The target is the HTH crp-type domain of the putative HTH-type transcriptional regulator ycf28 from Porphyra purpurea.

Target sequence: KSITNRLISLLLLLSEHNGISQNNGILIDLTITHKVLAQIIGSNRVSITRIISKLIHTKFISMQKKKVIIHDPI

Starting antibody Fv, numbered sequentially along each chain: VH: QVQLQQSGPRLVRPSQTLSLTCAISGDSVSGSNLWWSWIRQSPSRGLEWLGRTSLGRRWFNYYAVSVKSRITVNPDTSRNQFTLQLNSVTPEDTALYYCAREVLRLDGSISFDYWGQGTLVTVSS VL: QSALTQPASVSGSPGQSITISCTGTSSNIGLGDFVSWYQQHPDKAPKVLLYDVSTRPSGVSSRFSGSKSGNTASLTISGLQAEDQADYHCSSLYGLLGWVFGGGTKLTVL

This is the structural model for those sequences.
């Protein structure tokens, strides 16, 4: 599977188990670094950072105090 | 063997609430990594995903933007089923409604692997 | 208007191969590899043929294959048979949380 697929699926799994509903989406109530995300999915931090930046730029996710918020597409 | 059995009224008047039920056998509505969705089909719009419910540390609901203001999907663990309520219907809501199971697999794959039989709902005076 | 664009119809003769396209955007098909294809015979519920672009569930013939390039996914049916006459729908994850579908393609086997 692509790194993007594995990262998105991990974020969805984390939101199911650690998610808090907010007006702007689902907050994943865990502080997880890009390094740890890379270790879990078998990738490197640089690749994860690039994918996370793309998801933030498109507004599919945002960061609040080092926690991911998953948004509906606008 | 997972089976999804739908029920509910086939005729609904404009401005009323469309309500459908999807009963599950061979599986649990509260199962891990399973999402329970409603999808409808019409000649003008084809298949349209409406929304889902899933159990994480609590029940989460997620709805398509086009219906978000009018839709509720509710699980019922005691009857092992989930429901669709769509408020303030118009003739544009006339469609064949399906319930479906979404599976999120550990390898990152997602699919609708089981579908109900479909319920044609007509919205008309 | 469907979020994903499919041809309205495709036809082929028995034994031939046909391909159905499904075009979206960088927010859906182009974001990840979450494309699925569903076969729907008249008066029946859709049945999953492929998921993750090219993965066949157990029981689906190897005559069905899938691919993706950029924002376009493709379903190929080889060795066309009369029973393949049906509607075919593509779907994709949109962002992280929602799904979008194509308008469907009617396949006629001549």
């Amino acid at each position: 599977k692509s790194i993007t697929n594995r990262l998105i699926s991990l974020l969805l799994l984390l939101s199911e188990h650690n998610g808090i509903s907010q007006n702007n989406g689902i907050l994943i109530d865990l502080t997880i670094t890009h390094k740890v995300l890379a270790q879990i999915i078998g990738s490197n931090r640089v690749s994860i950072t690039r994918i996370i930046s793309k998801l933030i730029h498109t507004k599919f996710i945002s960061m609040q105090k080092k926690k991911v918020i998953i948004h509906d597409p606008i | 063997q997972v089976q999804l059995q739908q029920s509910g009224p086939r005729l609904v008047r404009p401005s009323q609430t469309l309500s459908l039920t999807c009963a599950i056998s061979g599986d649990s509505v509260s199962g891990s990594n399973l999402w329970w969705s409603w999808i409808r089909q019409s000649p003008s719009r084809g298949l349209e995903w409406l929304g889902r419910t899933s159990l994480g540390r609590r029940w989460f609901n997620y709805y398509a933007v086009s219906v978000k203001s009018r839709i509720t999907v509710n699980p019922d663990t005691s009857r092992n089923q989930f429901t669709l309520q769509l408020n303030s219907v118009t003739p544009e809501d006339t469609a064949l409604y399906y319930c479906a199971r979404e599976v999120l697999r550990l390898d990152g794959s997602i699919s609708f692997d089981y579908w109900g039989q479909g319920t044609l709902v007509t919205v008309s005076s | 208007q469907s979020a994903l664009t499919q041809p309205a119809s495709v036809s082929g003769s028995p034994g031939q191969s046909i391909t159905i396209s499904c075009t979206g955007t960088s927010s859906n098909i182009g974001l990840g590899d979450f494309v699925s294809w569903y076969q729907q015979h008249p008066d029946k519920a859709p049945k999953v043929l492929l998921y993750d672009v090219s993965t066949r569930p157990s029981g689906v013939s190897s005559r069905f294959s899938g691919s993706k390039s950029g924002n376009t996914a493709s379903l190929t049916i080889s060795g066309l048979q009369a029973e393949d006459q049906a509607d075919y729908h593509c779907s994709s994850l949109y962002g992280l949380l929602g799904w979008v579908f194509g308008g469907g393609t009617k396949l006629t086997v001549l």

All structures and binding effects here are model predictions, so experiments might show something different.

Step 1. VH Asn33 in CDR-H1 grazes target Leu13, Glu16 and His17. What comes of mutating asparagine 33 to glycine?

Prediction: The rank is about the same, and the starting design remains the running best. Glycine makes no steady target contact, suggesting that the asparagine's light contacts contribute little.

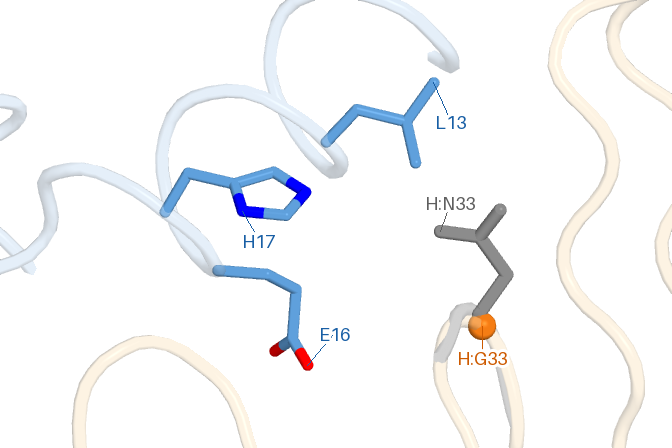
VH asparagine 33 (gray) to glycine (orange), with target Leu13, Glu16 and His17 in blue. Throughout, dashed lines are the polar contacts of just the one model drawn; the text goes by what most predictions agree on, which may be fewer bonds.

Step 2. VL Asp33 in CDR-L1 has a backbone hydrogen bond with target Asn5. How does changing aspartate 33 to asparagine fare?

Prediction: The mutation is computed to be neutral and is not kept. The hydrogen bond persists, as expected of one made through the backbone.

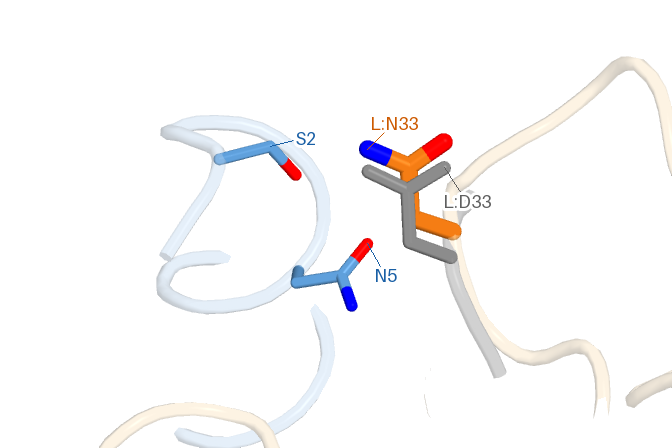
VL aspartate 33 to asparagine, with target Ser2 and Asn5.

Step 3. VH Leu106 in CDR-H3 brushes target Leu13. What follows from mutating leucine 106 to threonine?

Prediction: The design ranks level with the running best, which stays. The smaller, more polar threonine still brushes Leu13, so a large hydrophobic side chain seems unnecessary here.

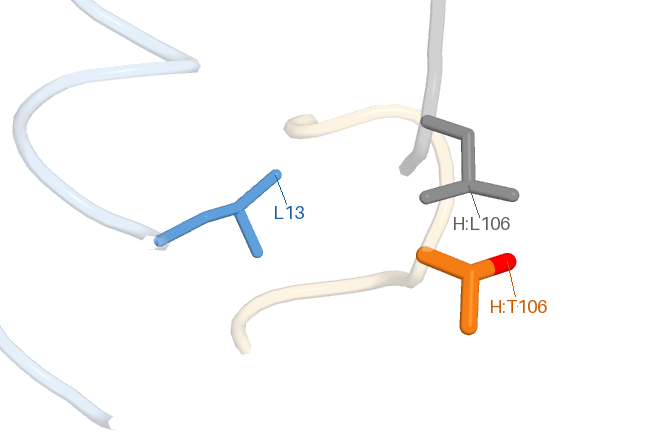
VH leucine 106 to threonine, with target Leu13.

Step 4. VL Leu31 in CDR-L1 rests against a hydrophobic patch of target Ile8, Leu55 and Phe60. What is the effect of leucine 31 to tryptophan?

Prediction: It ranks worse and is dropped. Tryptophan covers the same patch and reaches target Thr4, but VL Ser27 loses target Phe60 and VL Leu96 loses target Leu11. The bulky ring may displace its neighbors.

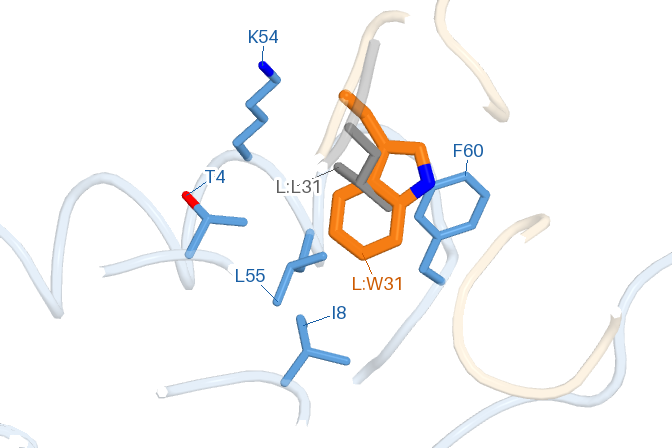
VL leucine 31 to tryptophan, with target Thr4, Ile8, Lys54, Leu55 and Phe60.

Step 5. VH Trp35 in CDR-H1 lies against target Leu12. How does tryptophan 35 to tyrosine compare with the running best?

Prediction: The two rank about equally, and tryptophan stays. Tyrosine only skims target Leu12 and Glu16, while VH Phe60 and Tyr62 gain contact with target Ile26, which may compensate.

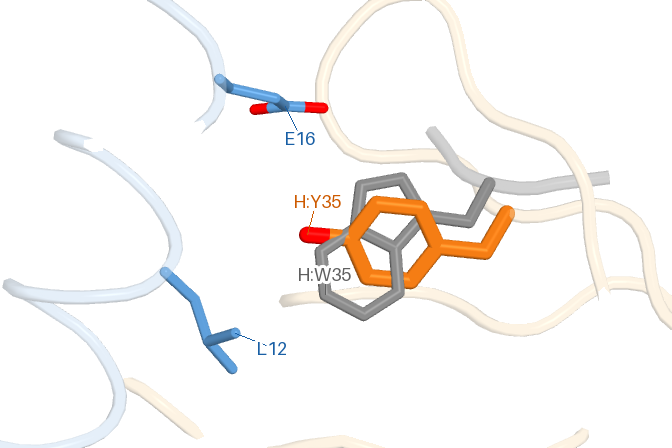
VH tryptophan 35 to tyrosine, with target Leu12 and Glu16.

Step 6. VH Leu55 in CDR-H2 has marginal contact with target Glu16. What happens on mutating leucine 55 to tyrosine?

Prediction: This design ranks better and becomes the running best. Tyrosine is just as peripheral, so its own contacts do not explain the gain. The effect may be indirect: VH Asn33 gains a hydrogen bond to target His17, and VH Arg57 a salt bridge to target Asp29.

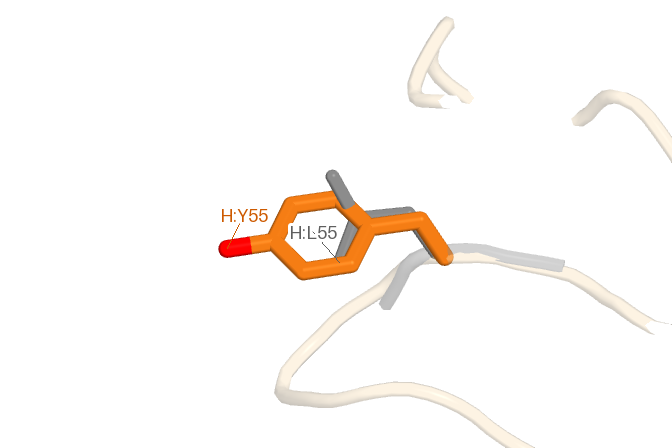
VH leucine 55 to tyrosine, with no target residue near enough to draw.

Step 7. VL Gly98 in CDR-L3 lightly touches target Pro73. What does glycine 98 to threonine do?

Prediction: The mutation is computed to be slightly favorable and is carried forward. Contact with Pro73 remains light, while hydrogen bonds appear from VH Trp35 to target Glu16 and from VL Thr55 to target Lys1. Threonine, being less flexible than glycine, may steady the loop.

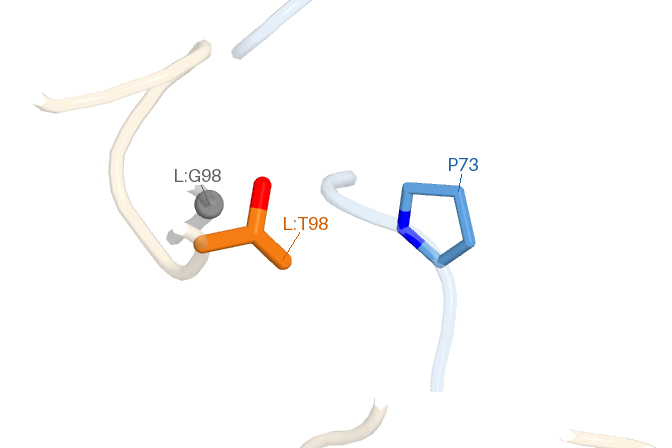
VL glycine 98 to threonine, with target Pro73.

Step 8. VL Phe34 in CDR-L1 leans on Asn5 and Ile8 of a target helix. How does phenylalanine 34 to valine fare?

Prediction: The rank hardly moves, and phenylalanine stays. Valine retains only faint contact with Asn5. New contacts from VH Leu104 to target Ser9 and from VH Asp107 to target Lys1 may offset the missing ring.

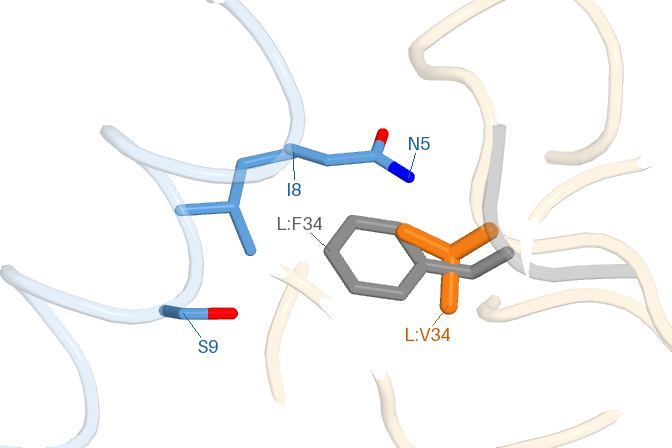
VL phenylalanine 34 to valine, with target Asn5, Ile8 and Ser9.

Step 9. VL Asp33 now hydrogen-bonds to target Ser2, besides its backbone bond with target Asn5. What does aspartate 33 to asparagine do in this setting?

Prediction: Here it is computed to be unfavorable, so aspartate stays. Both bonds survive and cannot explain the drop. Elsewhere, VH Asn33 loses its bond to target His17 and VH Leu106 its contact with target Leu10. Since this mutation is neutral in step 2, its cost seems to depend on context.

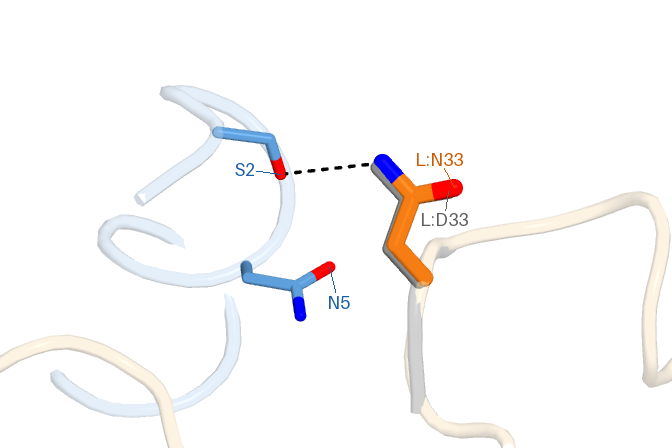
VL aspartate 33 to asparagine, beside target Ser2 and Asn5.

Step 10. VH Leu104 in CDR-H3 sits against target Leu12 and Leu13. What results from shortening leucine 104 to valine?

Prediction: No real change in rank follows, and leucine is retained. Valine holds Leu13 but gives up Leu12. A new salt bridge between VH Asp107 and target Lys1 may help balance the loss.

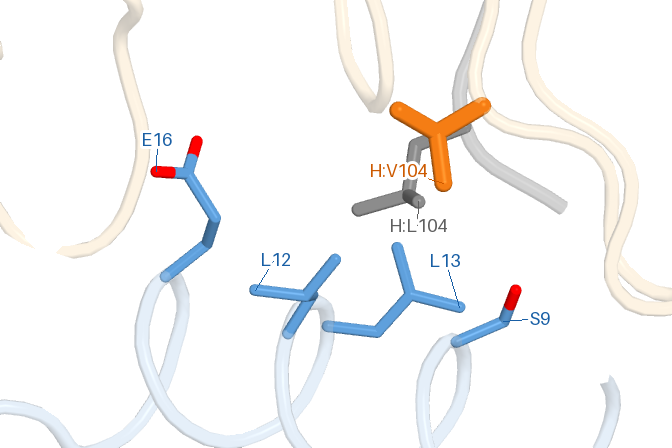
VH leucine 104 to valine, with target Ser9, Leu12, Leu13 and Glu16.

Step 11. VH Ser32 in CDR-H1 just reaches target His17. Where does serine 32 to glutamine rank?

Prediction: It ranks alongside the running best and is not adopted. The longer side chain hydrogen-bonds to His17, but VH Trp35 loses its hold on target Glu16, perhaps an even trade.

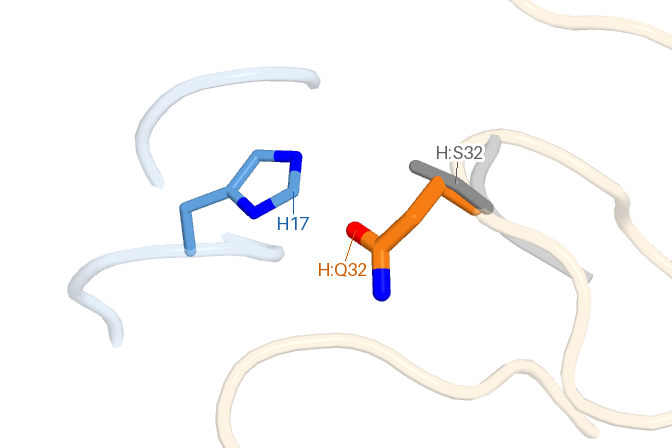
VH serine 32 to glutamine, with target His17.

Step 12. VL Phe34 contacts target Asn5 and Ile8. What is the effect of adding a hydroxyl by mutating phenylalanine 34 to tyrosine?

Prediction: The result is neutral, leaving the running best in place. Tyrosine keeps those contacts and adds hydrogen bonds to target Ser9 and the Asn5 backbone. Such bonds may only repay the cost of taking polar groups out of water.

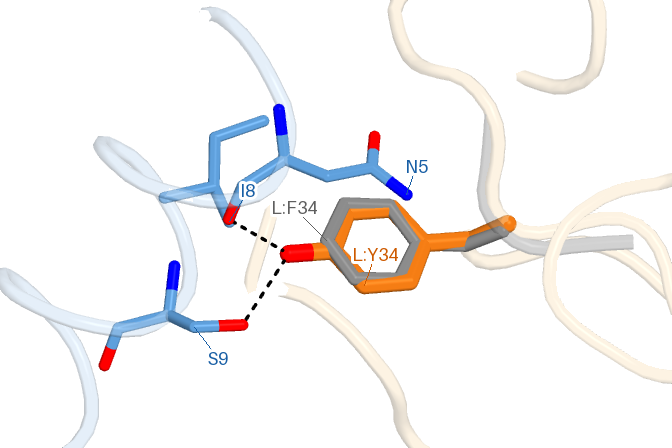
VL phenylalanine 34 to tyrosine, with target Asn5, Ile8 and Ser9.

Step 13. VH Tyr55 scarcely meets target Glu16. What happens on returning tyrosine 55 to leucine, with VL Thr98 now present?

Prediction: The design ranks about the same, so tyrosine remains. Leucine has equally little contact with Glu16. The advantage in step 6 therefore seems to depend on context rather than on a direct tyrosine contact.

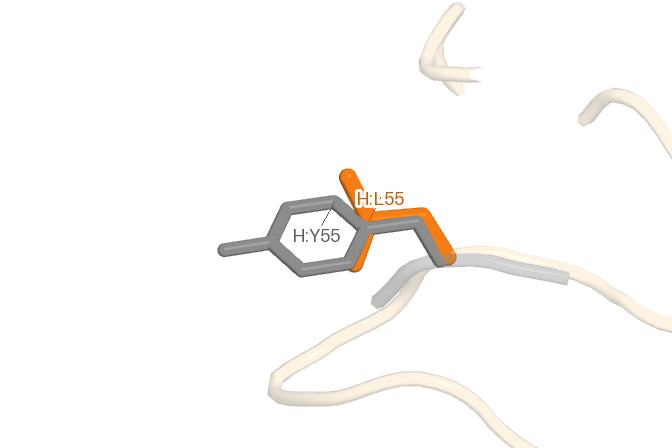
VH tyrosine 55 to leucine, with no target residue close enough to show.

Step 14. VH Ser54 in CDR-H2 hydrogen-bonds to target Glu16. How does serine 54 to glutamine fare?

Prediction: It ranks better and joins the running best. Glutamine loses that bond and only grazes Glu16, so its direct contacts do not explain the result. The binder may settle differently, since VH Arg57 gains a hydrogen bond to the backbone of target Gly19, VH Asp107 meets target Lys1, and the VH Gly108 backbone bonds to target Ser9.

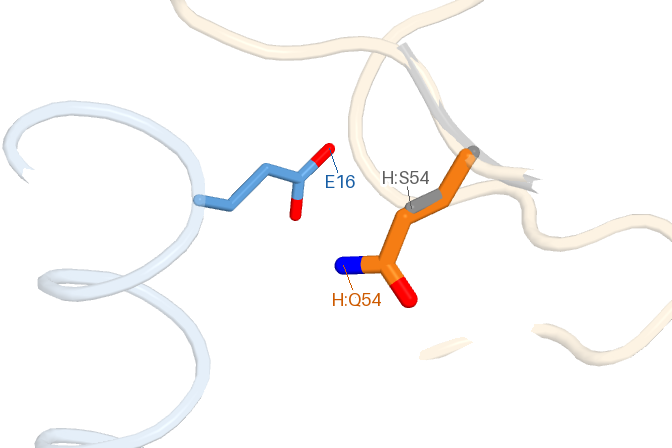
VH serine 54 to glutamine, with target Glu16.

Step 15. VH Gln54 makes glancing contact with target Glu16. What comes of shortening glutamine 54 to asparagine?

Prediction: The rank is essentially unchanged, and glutamine stays. Asparagine also touches Glu16 only lightly. Either amide appears to serve, so exact length probably matters little.

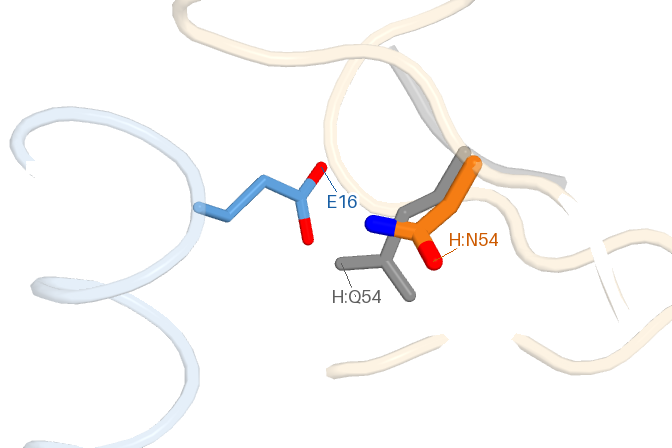
VH glutamine 54 to asparagine, with target Glu16.

Step 16. VL Thr55 in CDR-L2 brushes target Lys1. What does threonine 55 to aspartate do?

Prediction: The mutation is computed to be neutral and is left out. Aspartate forms a salt bridge with Lys1, while VH Asp107 stops resting against that lysine. The two aspartates may be competing for one partner.

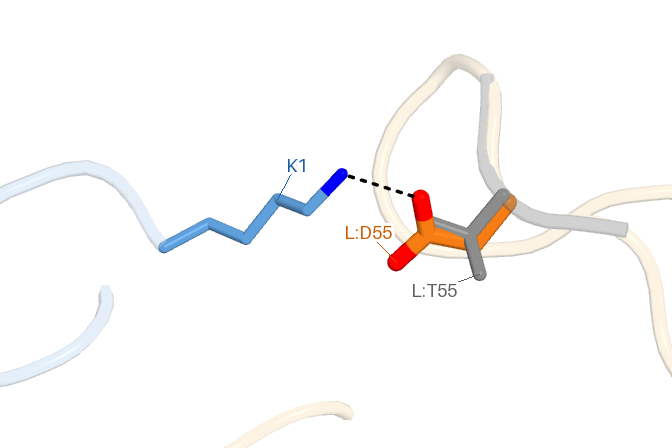
VL threonine 55 to aspartate, with target Lys1.

Step 17. VH Phe60 in CDR-H2 spans target Glu16, Gly19 and Ile26. How does phenylalanine 60 to leucine compare?

Prediction: It roughly ties with the running best, which keeps phenylalanine. Of these contacts, leucine retains only Ile26. That hydrophobic contact may suffice, perhaps helped by a new hydrogen bond from VH Gln54 to target Glu16.

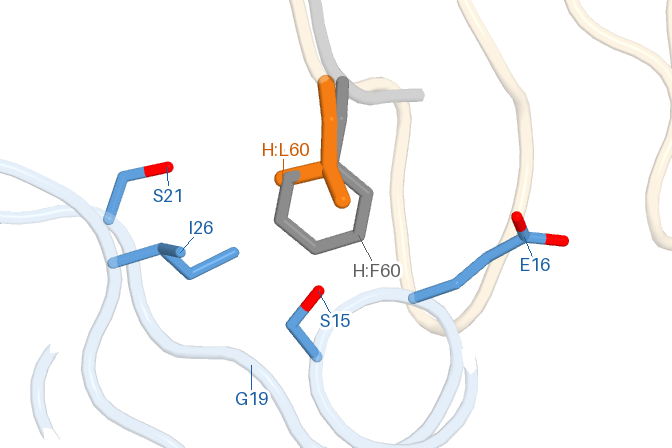
VH phenylalanine 60 to leucine, with target Ser15, Glu16, Gly19, Ser21 and Ile26.

Step 18. VL Leu97 in CDR-L3 lies against target Ile70 and Asp72. What follows from enlarging leucine 97 to tryptophan?

Prediction: The design ranks about level, and leucine stays. Tryptophan adds contacts with target Leu12, Ile26 and His71 and a hydrogen bond to Asp72. However, VH Trp35 loses its bond to target Glu16, so accommodating the ring may cost as much as it brings.

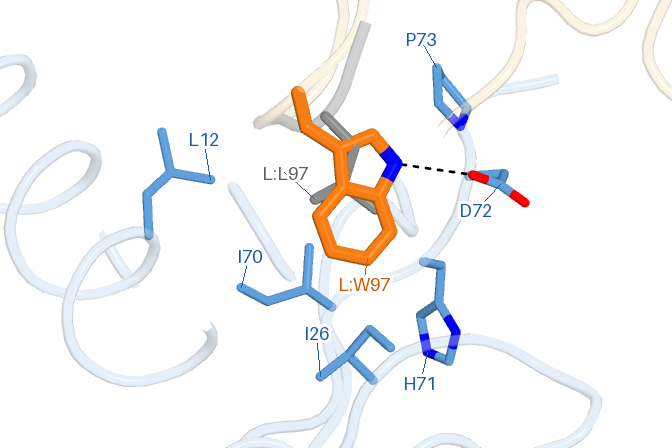
VL leucine 97 to tryptophan, with target Leu12, Ile26, Ile70, His71, Asp72 and Pro73.

The overall best is the design from step 14, carrying VH leucine 55 to tyrosine, VL glycine 98 to threonine and VH serine 54 to glutamine. It ranks far better than the start, and its interface is predicted with confidence.

Final design: VH: QVQLQQSGPRLVRPSQTLSLTCAISGDSVSGSNLWWSWIRQSPSRGLEWLGRTQYGRRWFNYYAVSVKSRITVNPDTSRNQFTLQLNSVTPEDTALYYCAREVLRLDGSISFDYWGQGTLVTVSS VL: QSALTQPASVSGSPGQSITISCTGTSSNIGLGDFVSWYQQHPDKAPKVLLYDVSTRPSGVSSRFSGSKSGNTASLTISGLQAEDQADYHCSSLYGLLTWVFGGGTKLTVL

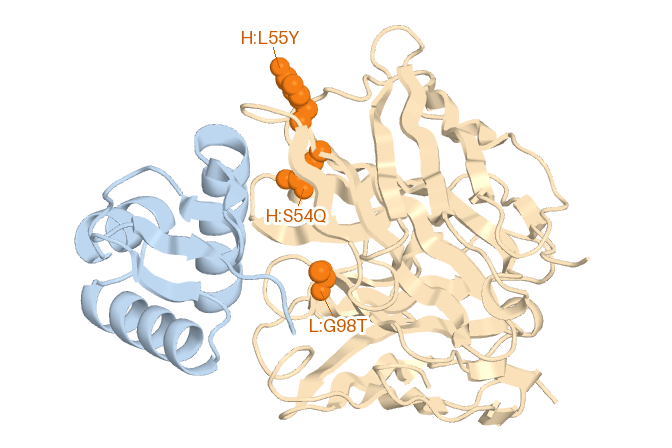
The final complex, with the target pale blue, the binder pale orange and side chains that differ from the start as orange spheres.

The predictions favor a binder that covers this target's hydrophobic surface with leucines and aromatic rings. VL Leu31, Leu96 and Leu97 together cover target Ile8, Leu55, Phe60 and Ile70. VH Trp35 and Leu104 meet target Leu12 and Leu13, while VH Phe60 and Tyr62 meet target Ile26. Somewhat smaller side chains are tolerated individually at VH 35, 60 and 104, and VL 34 accepts valine, phenylalanine or tyrosine.

Polar contacts complete the modelled interface. VH Arg57 and Arg58 hydrogen-bond along target Glu16 to Ser21, VH Lys68 pairs with target Asp72, and VH Asp107 with target Lys1, though no step tests these binder positions. VL Asp33 bonds to target Ser2 and Asn5.

The computed gains come at the edges: an amide at VH 54, threonine at VL 98 (a slight gain) and, less certainly, tyrosine at VH 55. The predictions argue against tryptophan at VL 31 and, in at least one setting, asparagine at VL 33. They also give no reason to add a hydrogen bond, salt bridge or larger ring merely for the extra contact.